# Editing a nanobody against a Micromonosporaceae peptidase domain

The target is a Peptidase S24/S26A/S26B/S26C domain-containing protein from Micromonosporaceae.

Target sequence: MTIPADQDPDDELALPEALVGHGTLFALTVRGDSMIGAAIRDGDIVVVRRQQTADSGDIVAALVDGETTVAGYRVRDGRAELVPRNPAYDAIPGEGAEILGKVVSVVRRI

Starting nanobody (both chains are numbered sequentially): QVQLVESGGGLVQVGGSLRLSCVVSGSVKNIIFVGWYRQAPGKRREMVADILGTSDPEYAGSVKGRFTISRDNAKKTSYLQMNNVKPEDTGVYYCRLIGRYLYWGQGTQVTVSS

Backbone model:
Amino acid sequence: MTIPADQDPDDELALPEALVGHGTLFALTVRGDSMIGAAIRDGDIVVVRRQQTADSGDIVAALVDGETTVAGYRVRDGRAELVPRNPAYDAIPGEGAEILGKVVSVVRRI
Amino acid sequence: QVQLVESGGGLVQVGGSLRLSCVVSGSVKNIIFVGWYRQAPGKRREMVADILGTSDPEYAGSVKGRFTISRDNAKKTSYLQMNNVKPEDTGVYYCRLIGRYLYWGQGTQVTVSS
Repeated sequence: MTIPADQDPDDELALPEALVGHGTLFALTVRGDSMIGAAIRDGDIVVVRRQQTADSGDIVAALVDGETTVAGYRVRDGRAELVPRNPAYDAIPGEGAEILGKVVSVVRRI
Repeated sequence: QVQLVESGGGLVQVGGSLRLSCVVSGSVKNIIFVGWYRQAPGKRREMVADILGTSDPEYAGSVKGRFTISRDNAKKTSYLQMNNVKPEDTGVYYCRLIGRYLYWGQGTQVTVSS
């Protein structure tokens, strides 16, 4: 199964279906350290399954203020929040965010 | 600076066809999403069609079977082929692109006349 990477248009990742599952997939390169508590580091590639909703506890790719970001997803008191997995970062209200999909795999080159 | 430039809008008769183009000006890497949205006067901007990753296109129910979205990565261009247009297709059409950041075009007017 080949999914597009977020590099140039000819870059694709060939990943086994058993690893990434089914559905519409795309990949993003992680920037920064906001997810280190989930073992997702700067430069990692996250594989995302397209979906418009998420469950509490999922890790999602979302648009926040016009920028793609990767964050935990939490429902608290009936309100969605995007929660970085790093205590140095604050939770972000989910009301202004657009969910692009659920992170289903992380790929790291060493 | 990145800009999206739409073209191909204009006047078209009911039942006719029109092809919209969206060209990326500047350098954008890591494009994961191309889409077309439209806004009629007094209404909210709504999705018409999109492509996320290399998936099959998705369409609004009102245009499915009549419109086709496509992209040409080499030319950094997306297209919206509008066939069998109806009066309710009148509006300003915007292209939308997501990479690291979200980009919108300036919009192109489509007017469907009887």

All structures and binding effects described here are computed predictions rather than measurements.

## Contacts across the binding loops

Problem: In the binder's CDR2, Asp50 forms a salt bridge with target Arg50, and Gly53 grazes target Pro4 and Phe26. What do D50S and G53Y do together?

Solution: They are predicted to diminish binding sharply, leaving no reliable pose. Serine forfeits the charge pair and tyrosine may crowd the target; either could be responsible.

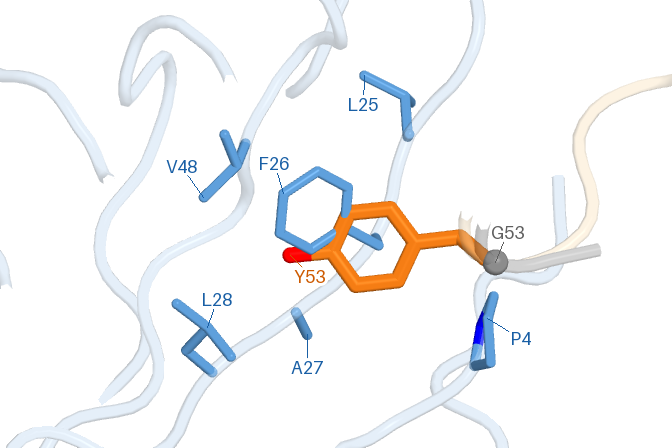
G53Y overlaid on the incumbent's pose near target Pro4 and Phe26, with the old side chain gray, the new one orange and target residues blue. In every panel, a dashed line is a polar contact in that particular model; only those that persist from model to model count as bonds in the text.

Problem: In CDR3, binder Tyr101 rests against target Glu67, while Leu102 packs against target Gly66 and shares a backbone hydrogen bond with it. How does a candidate with Y101R and L102N fare?

Solution: Predicted binding is essentially unchanged, so the incumbent stays. Arg101 adds a salt bridge to Glu67, and Asn102 keeps the Gly66 contacts while reaching target Leu63. Binder Ser55 leaves target Thr24. The new charge pair may only repay the cost of shedding water.

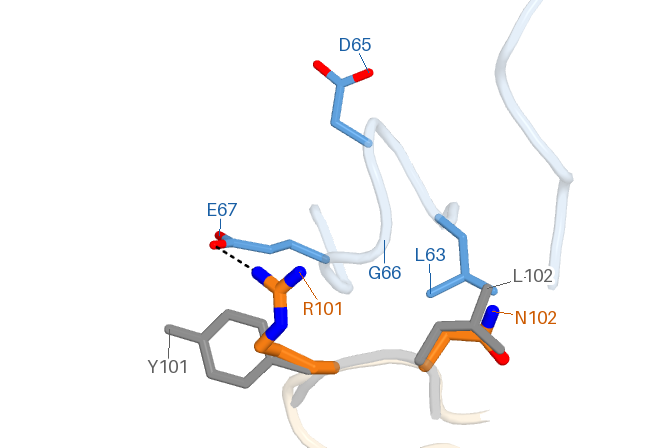
Y101R and L102N beside target Leu63, Gly66 and Glu67.

Problem: Binder Asn30, in CDR1, lies against target Asp6, and Tyr101 against target Glu67. What follows from N30Q with Y101G?

Solution: Modelled binding diminishes greatly, and no dependable pose emerges. Glycine removes the ring and may loosen CDR3, though the longer glutamine could also fit poorly.

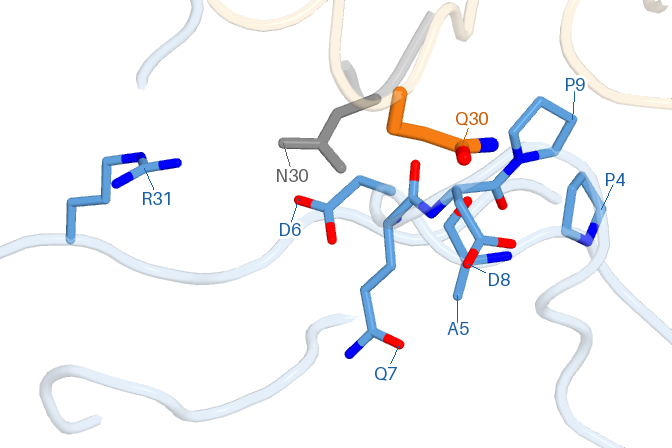
N30Q superimposed on the incumbent's pose near target Asp6, Gln7 and Asp8.

## The hydrophobic side chains of CDR3 and CDR1

Problem: Binder Ile98, in CDR3, packs against target Leu63. What does I98V do?

Solution: It is predicted to boost binding, and this candidate becomes the incumbent. Val98 retains the Leu63 contact. Binder Ile32 trades target Leu28 for Ala5 and Asp6, binder Phe33 gains target Phe26, and binder Thr54 and Ser55 release target Pro4 and Thr24. The smaller side chain may let the whole nanobody settle differently.

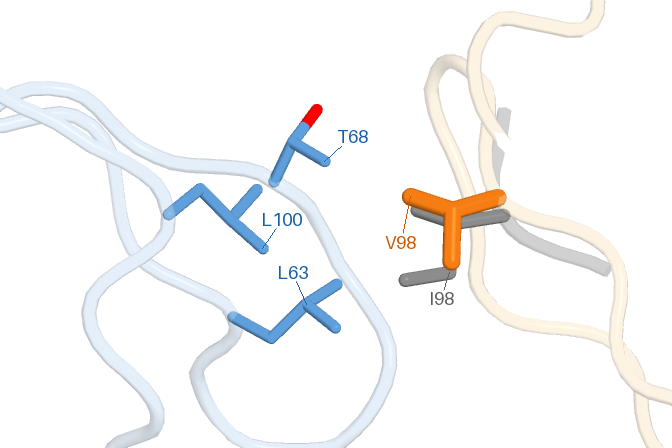
I98V among target Leu63, Thr68 and Leu100.

Problem: Binder Ile32 touches target Pro4, Ala5, Asp6 and Phe26. Binder Arg100 lies against the like-charged target Arg31, pairs with target Glu67 and hydrogen-bonds through its backbone to target Thr68. How do I32V and R100P fare?

Solution: A steep drop in binding is predicted, with no convincing pose. Proline lacks both the charge and the backbone NH, which probably disrupts the Glu67 and Thr68 contacts. Valine's shorter reach may contribute.

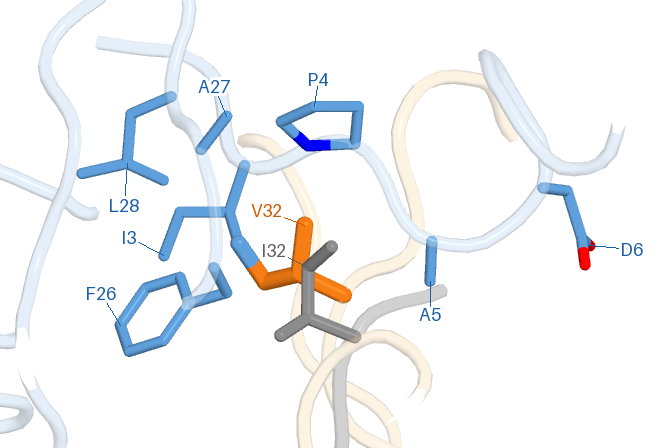
I32V near target Pro4, Ala5, Asp6 and Phe26.

Problem: The backbone of binder Gly99 hydrogen-bonds to target Thr68. What is the effect of G99S?

Solution: The edit is predicted to diminish binding. Ser99 loses the bond and only brushes Thr68, while binder Ile32 shifts from target Ala5 to Leu28. The loop may need a backbone shape that glycine adopts most easily.

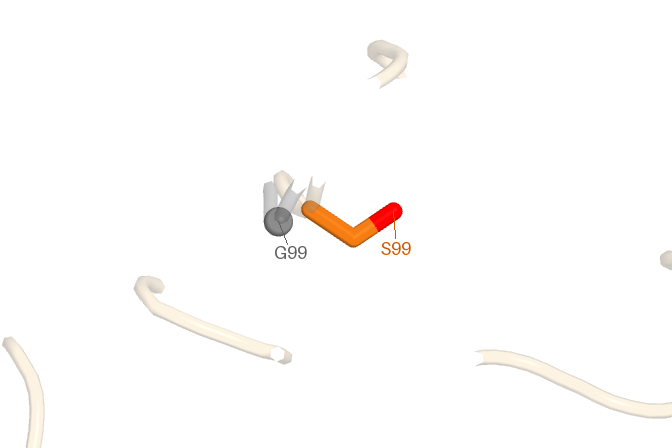
G99S, with no target residue close enough to be drawn.

Problem: Binder Phe33, in CDR1, packs against target Phe26 and Arg50. What happens with F33P?

Solution: Computed binding falls markedly, and the candidate finds no credible pose. Proline probably cannot replace the aromatic surface and may also distort the backbone.

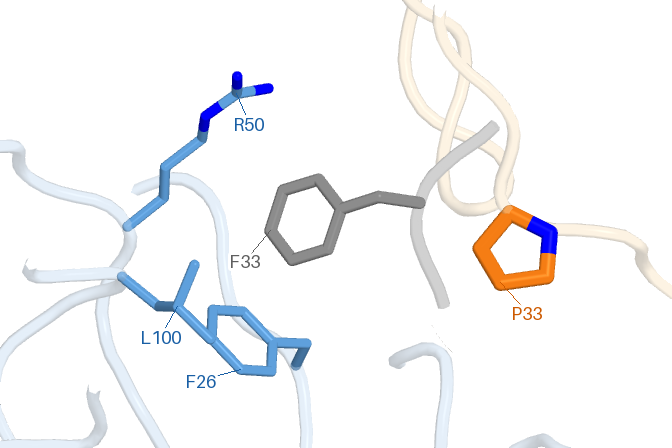
F33P laid onto the incumbent's pose near target Phe26, Arg50 and Leu100.

Problem: Binder Arg96 makes a salt bridge with target Glu98, and Gly99 bonds to target Thr68. What comes of R96S with G99M?

Solution: The pair is predicted to diminish binding severely, with no trustworthy pose. Serine gives up the salt bridge, and methionine adds bulk where even serine is unfavorable. Their shares cannot be separated.

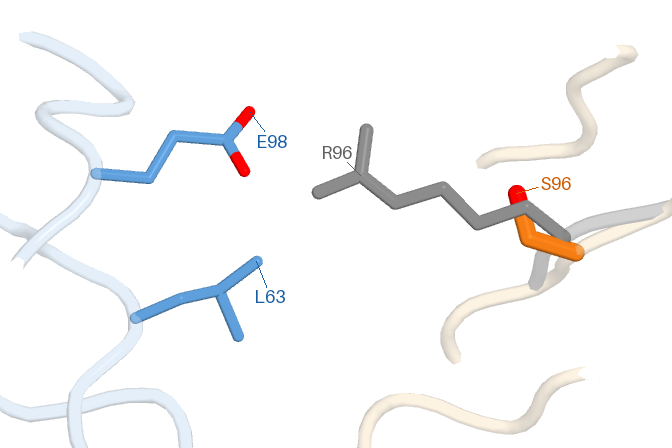
R96S overlaid on the incumbent's pose near target Leu63 and Glu98.

## The patch around target Phe26

Problem: Binder Ile32 contacts target Pro4, Ala5, Asp6 and Phe26, whereas binder Pro57, in CDR2, has no lasting target contact. What do I32L and P57T do?

Solution: A boost in binding is predicted, and both edits enter the incumbent. Leu32 exchanges Asp6 for target Leu28, giving it wholly nonpolar partners that plausibly suit it. Thr57 makes no steady contact, but binder Asp56 now packs against target Thr24, replacing binder Leu52 there, and binder Glu58 packs against target Arg50. Either edit could supply the gain.

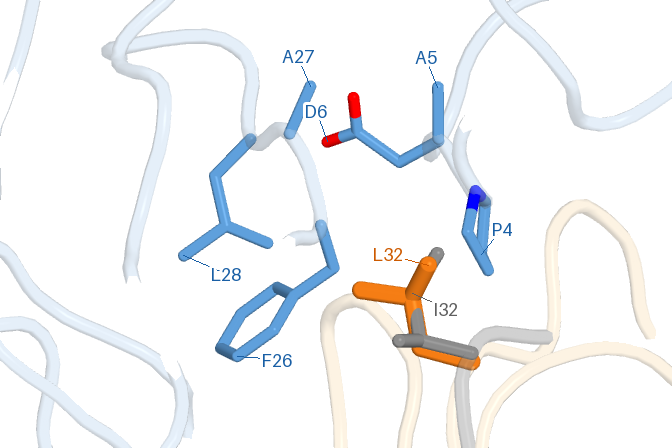
I32L among target Pro4, Ala5, Phe26 and Leu28.

Problem: Binder Leu32 sits against target Pro4, Ala5, Phe26 and Leu28, and binder Leu102 packs and bonds with target Gly66. How do L32K and L102R fare?

Solution: Predicted binding diminishes drastically, and the pose becomes uncertain. A lysine charge among nonpolar neighbors is a likely cause, although Arg102 is not tested alone.

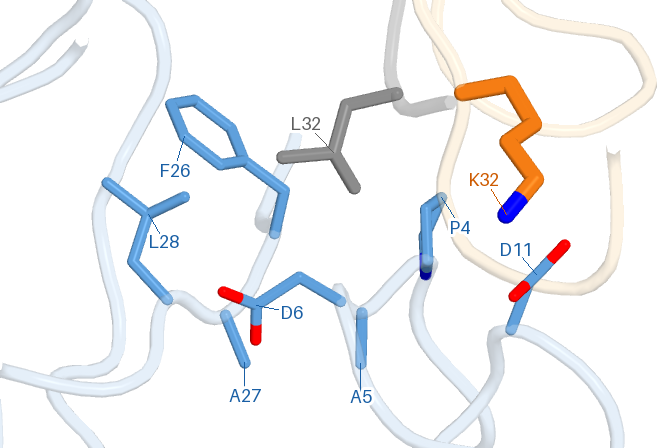
L32K superimposed on the incumbent's pose near target Pro4, Ala5, Phe26 and Leu28.

Problem: Binder Leu52, in CDR2, packs against target Pro4, Phe26 and Arg50. What does L52I do?

Solution: It is expected to diminish binding. Ile52 touches the same residues, so the contacts do not explain the loss. Branching nearer the backbone may fit less comfortably.

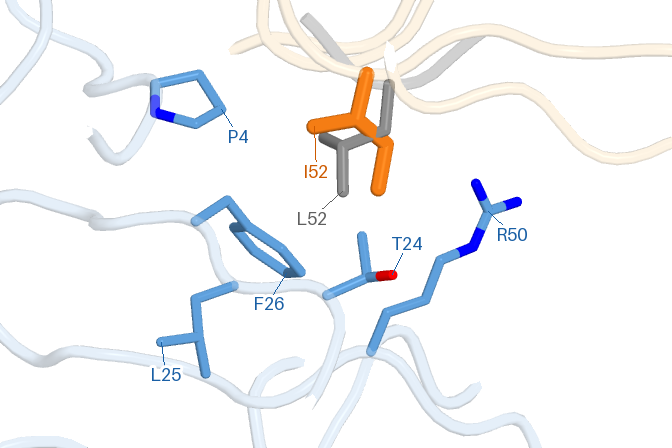
L52I beside target Pro4, Phe26 and Arg50.

Problem: The incumbent retains Leu52 against target Pro4, Phe26 and Arg50. What about L52S?

Solution: A large loss of binding is predicted. Ser52 abandons those partners and merely skims target Thr24. Binder Thr54 picks up Pro4, but Leu32 loses target Pro4 and Ala5, and Glu58 stops packing against Arg50. Leucine's nonpolar bulk seems to support the surrounding contacts too.

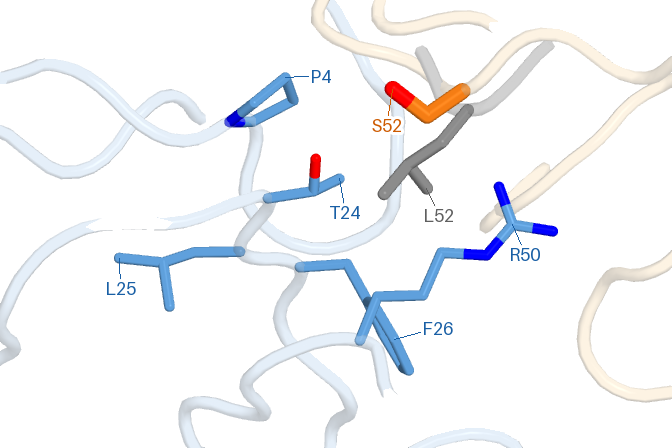
L52S near target Pro4, Thr24, Phe26 and Arg50.

Problem: Binder Leu32 and Leu52 both touch target Pro4 and Phe26; the former also meets Ala5 and Leu28, the latter Arg50. What results from L32P with L52V?

Solution: Together they are predicted to diminish binding greatly. Pro32 keeps only Phe26, while Val52 holds Phe26 and Arg50 and swaps Pro4 for target Thr24. The shorter side chains probably leave this patch underfilled.

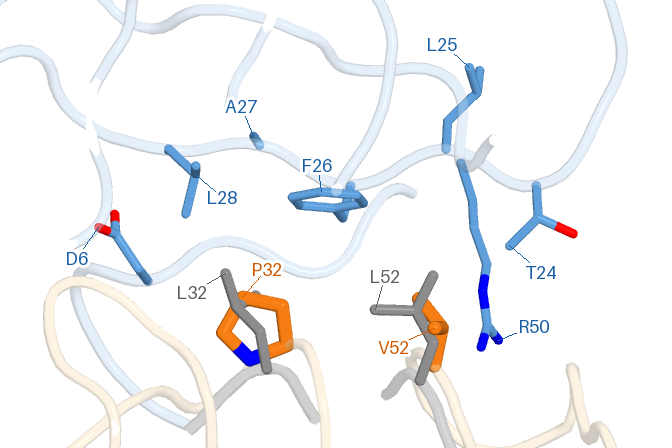
L32P and L52V around target Thr24, Phe26, Leu28 and Arg50.

Problem: Binder Leu32 covers target Pro4, Ala5, Phe26 and Leu28, and binder Arg100 engages target Arg31, Glu67 and Thr68. How do L32I and R100W fare?

Solution: Modelled binding diminishes substantially. Ile32 reaches only Phe26 and Leu28. Trp100 removes the like-charge pairing with Arg31 and still packs there, but loses the Glu67 salt bridge and a hydrogen bond to Thr68. Since earlier incumbents accommodate Ile32, tryptophan is the stronger suspect, though it is not isolated.

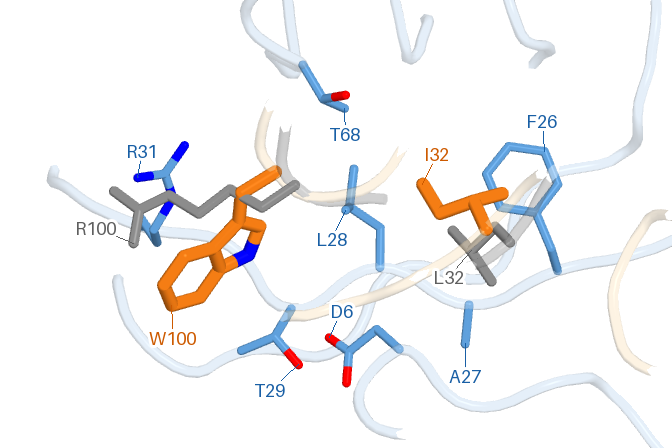
L32I and R100W near target Phe26, Leu28, Arg31 and Thr68.

## The polar edges

Problem: Binder Asn30 packs against target Asp6 and hydrogen-bonds to target Asp8 and Asp11. Binder Asp56 rests on target Thr24. What do N30H and D56S do?

Solution: They are predicted to boost binding, and the incumbent takes both. His30 packs along target Asp6, Gln7 and Asp8, keeping the Asp11 bond but not the one to Asp8. Ser56 only grazes target Thr24 and Arg50. A broad, polar ring may suit this acidic loop, but the credit cannot be assigned to either edit.

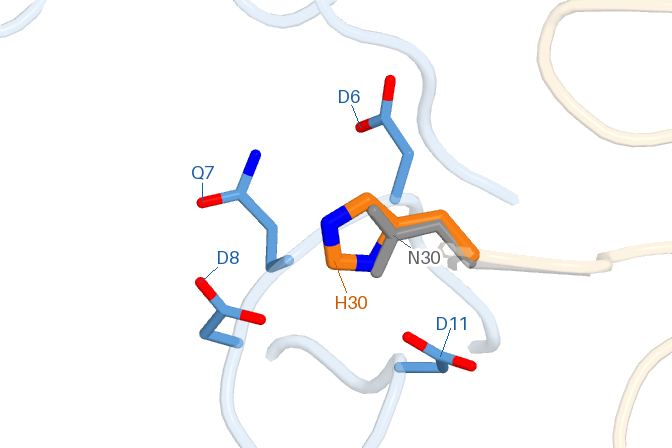
N30H beside target Asp6, Gln7, Asp8 and Asp11.

Problem: Binder Ser56 lightly touches target Thr24 and Arg50. What does S56N do?

Solution: Predicted binding holds about level, and the incumbent keeps serine. Asn56 packs against Thr24 and hydrogen-bonds to it, but that bond may simply replace one with water.

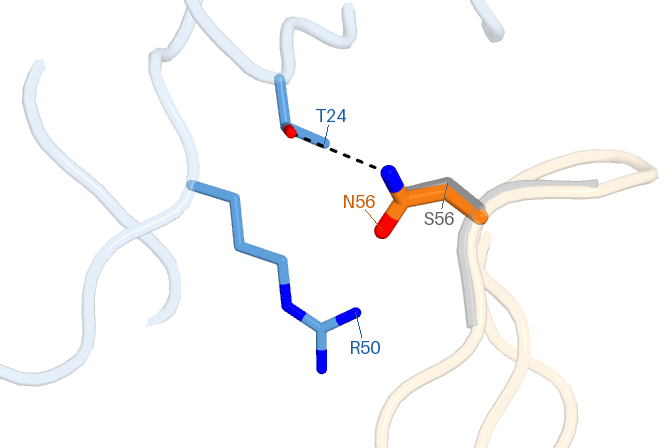
S56N near target Thr24 and Arg50.

## The interface as a whole

The best design carries N30H, I32L, D56S, P57T and I98V. It has a confidently modelled interface and is predicted to bind far better than the starting nanobody.

Its sequence: QVQLVESGGGLVQVGGSLRLSCVVSGSVKHILFVGWYRQAPGKRREMVADILGTSSTEYAGSVKGRFTISRDNAKKTSYLQMNNVKPEDTGVYYCRLVGRYLYWGQGTQVTVSS

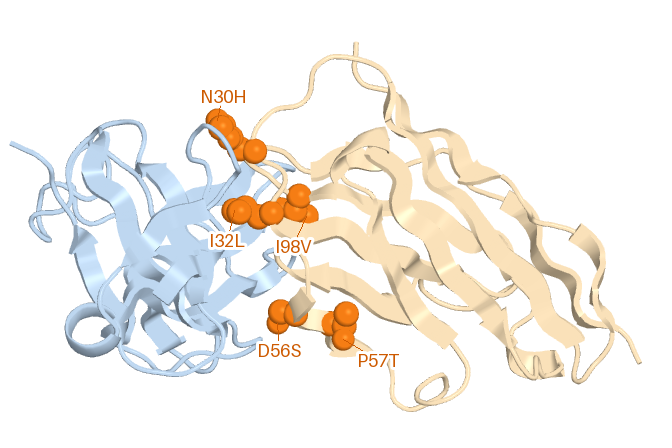
The whole final complex, with the target pale blue, the binder pale orange and side chains that differ from the start as orange spheres.

The predictions favor nonpolar packing around target Phe26, supplied by binder Leu32, Phe33 and Leu52, with the smaller Val98 against target Leu63. They favor glycine at binder position 99, within a CDR3 whose backbone bonds to target Gly66 and Thr68.

Favored designs also keep complementary charges: binder Asp50 and Glu58 for target Arg50, binder Arg96 for target Glu98, and binder Arg100 for target Glu67. Binder His30 appears to suit the acidic loop from target Asp6 to Asp11. Extra polar contacts from binder positions 56 and 101 bring no clear predicted gain.

The predictions argue against shrinking or reshaping Leu52, replacing Phe33 with proline, or giving position 99 a side chain. Less certainly, because the edits come in pairs, they discourage lysine or proline at binder position 32, glycine at 101, and removing the charge at 50, 96 or 100.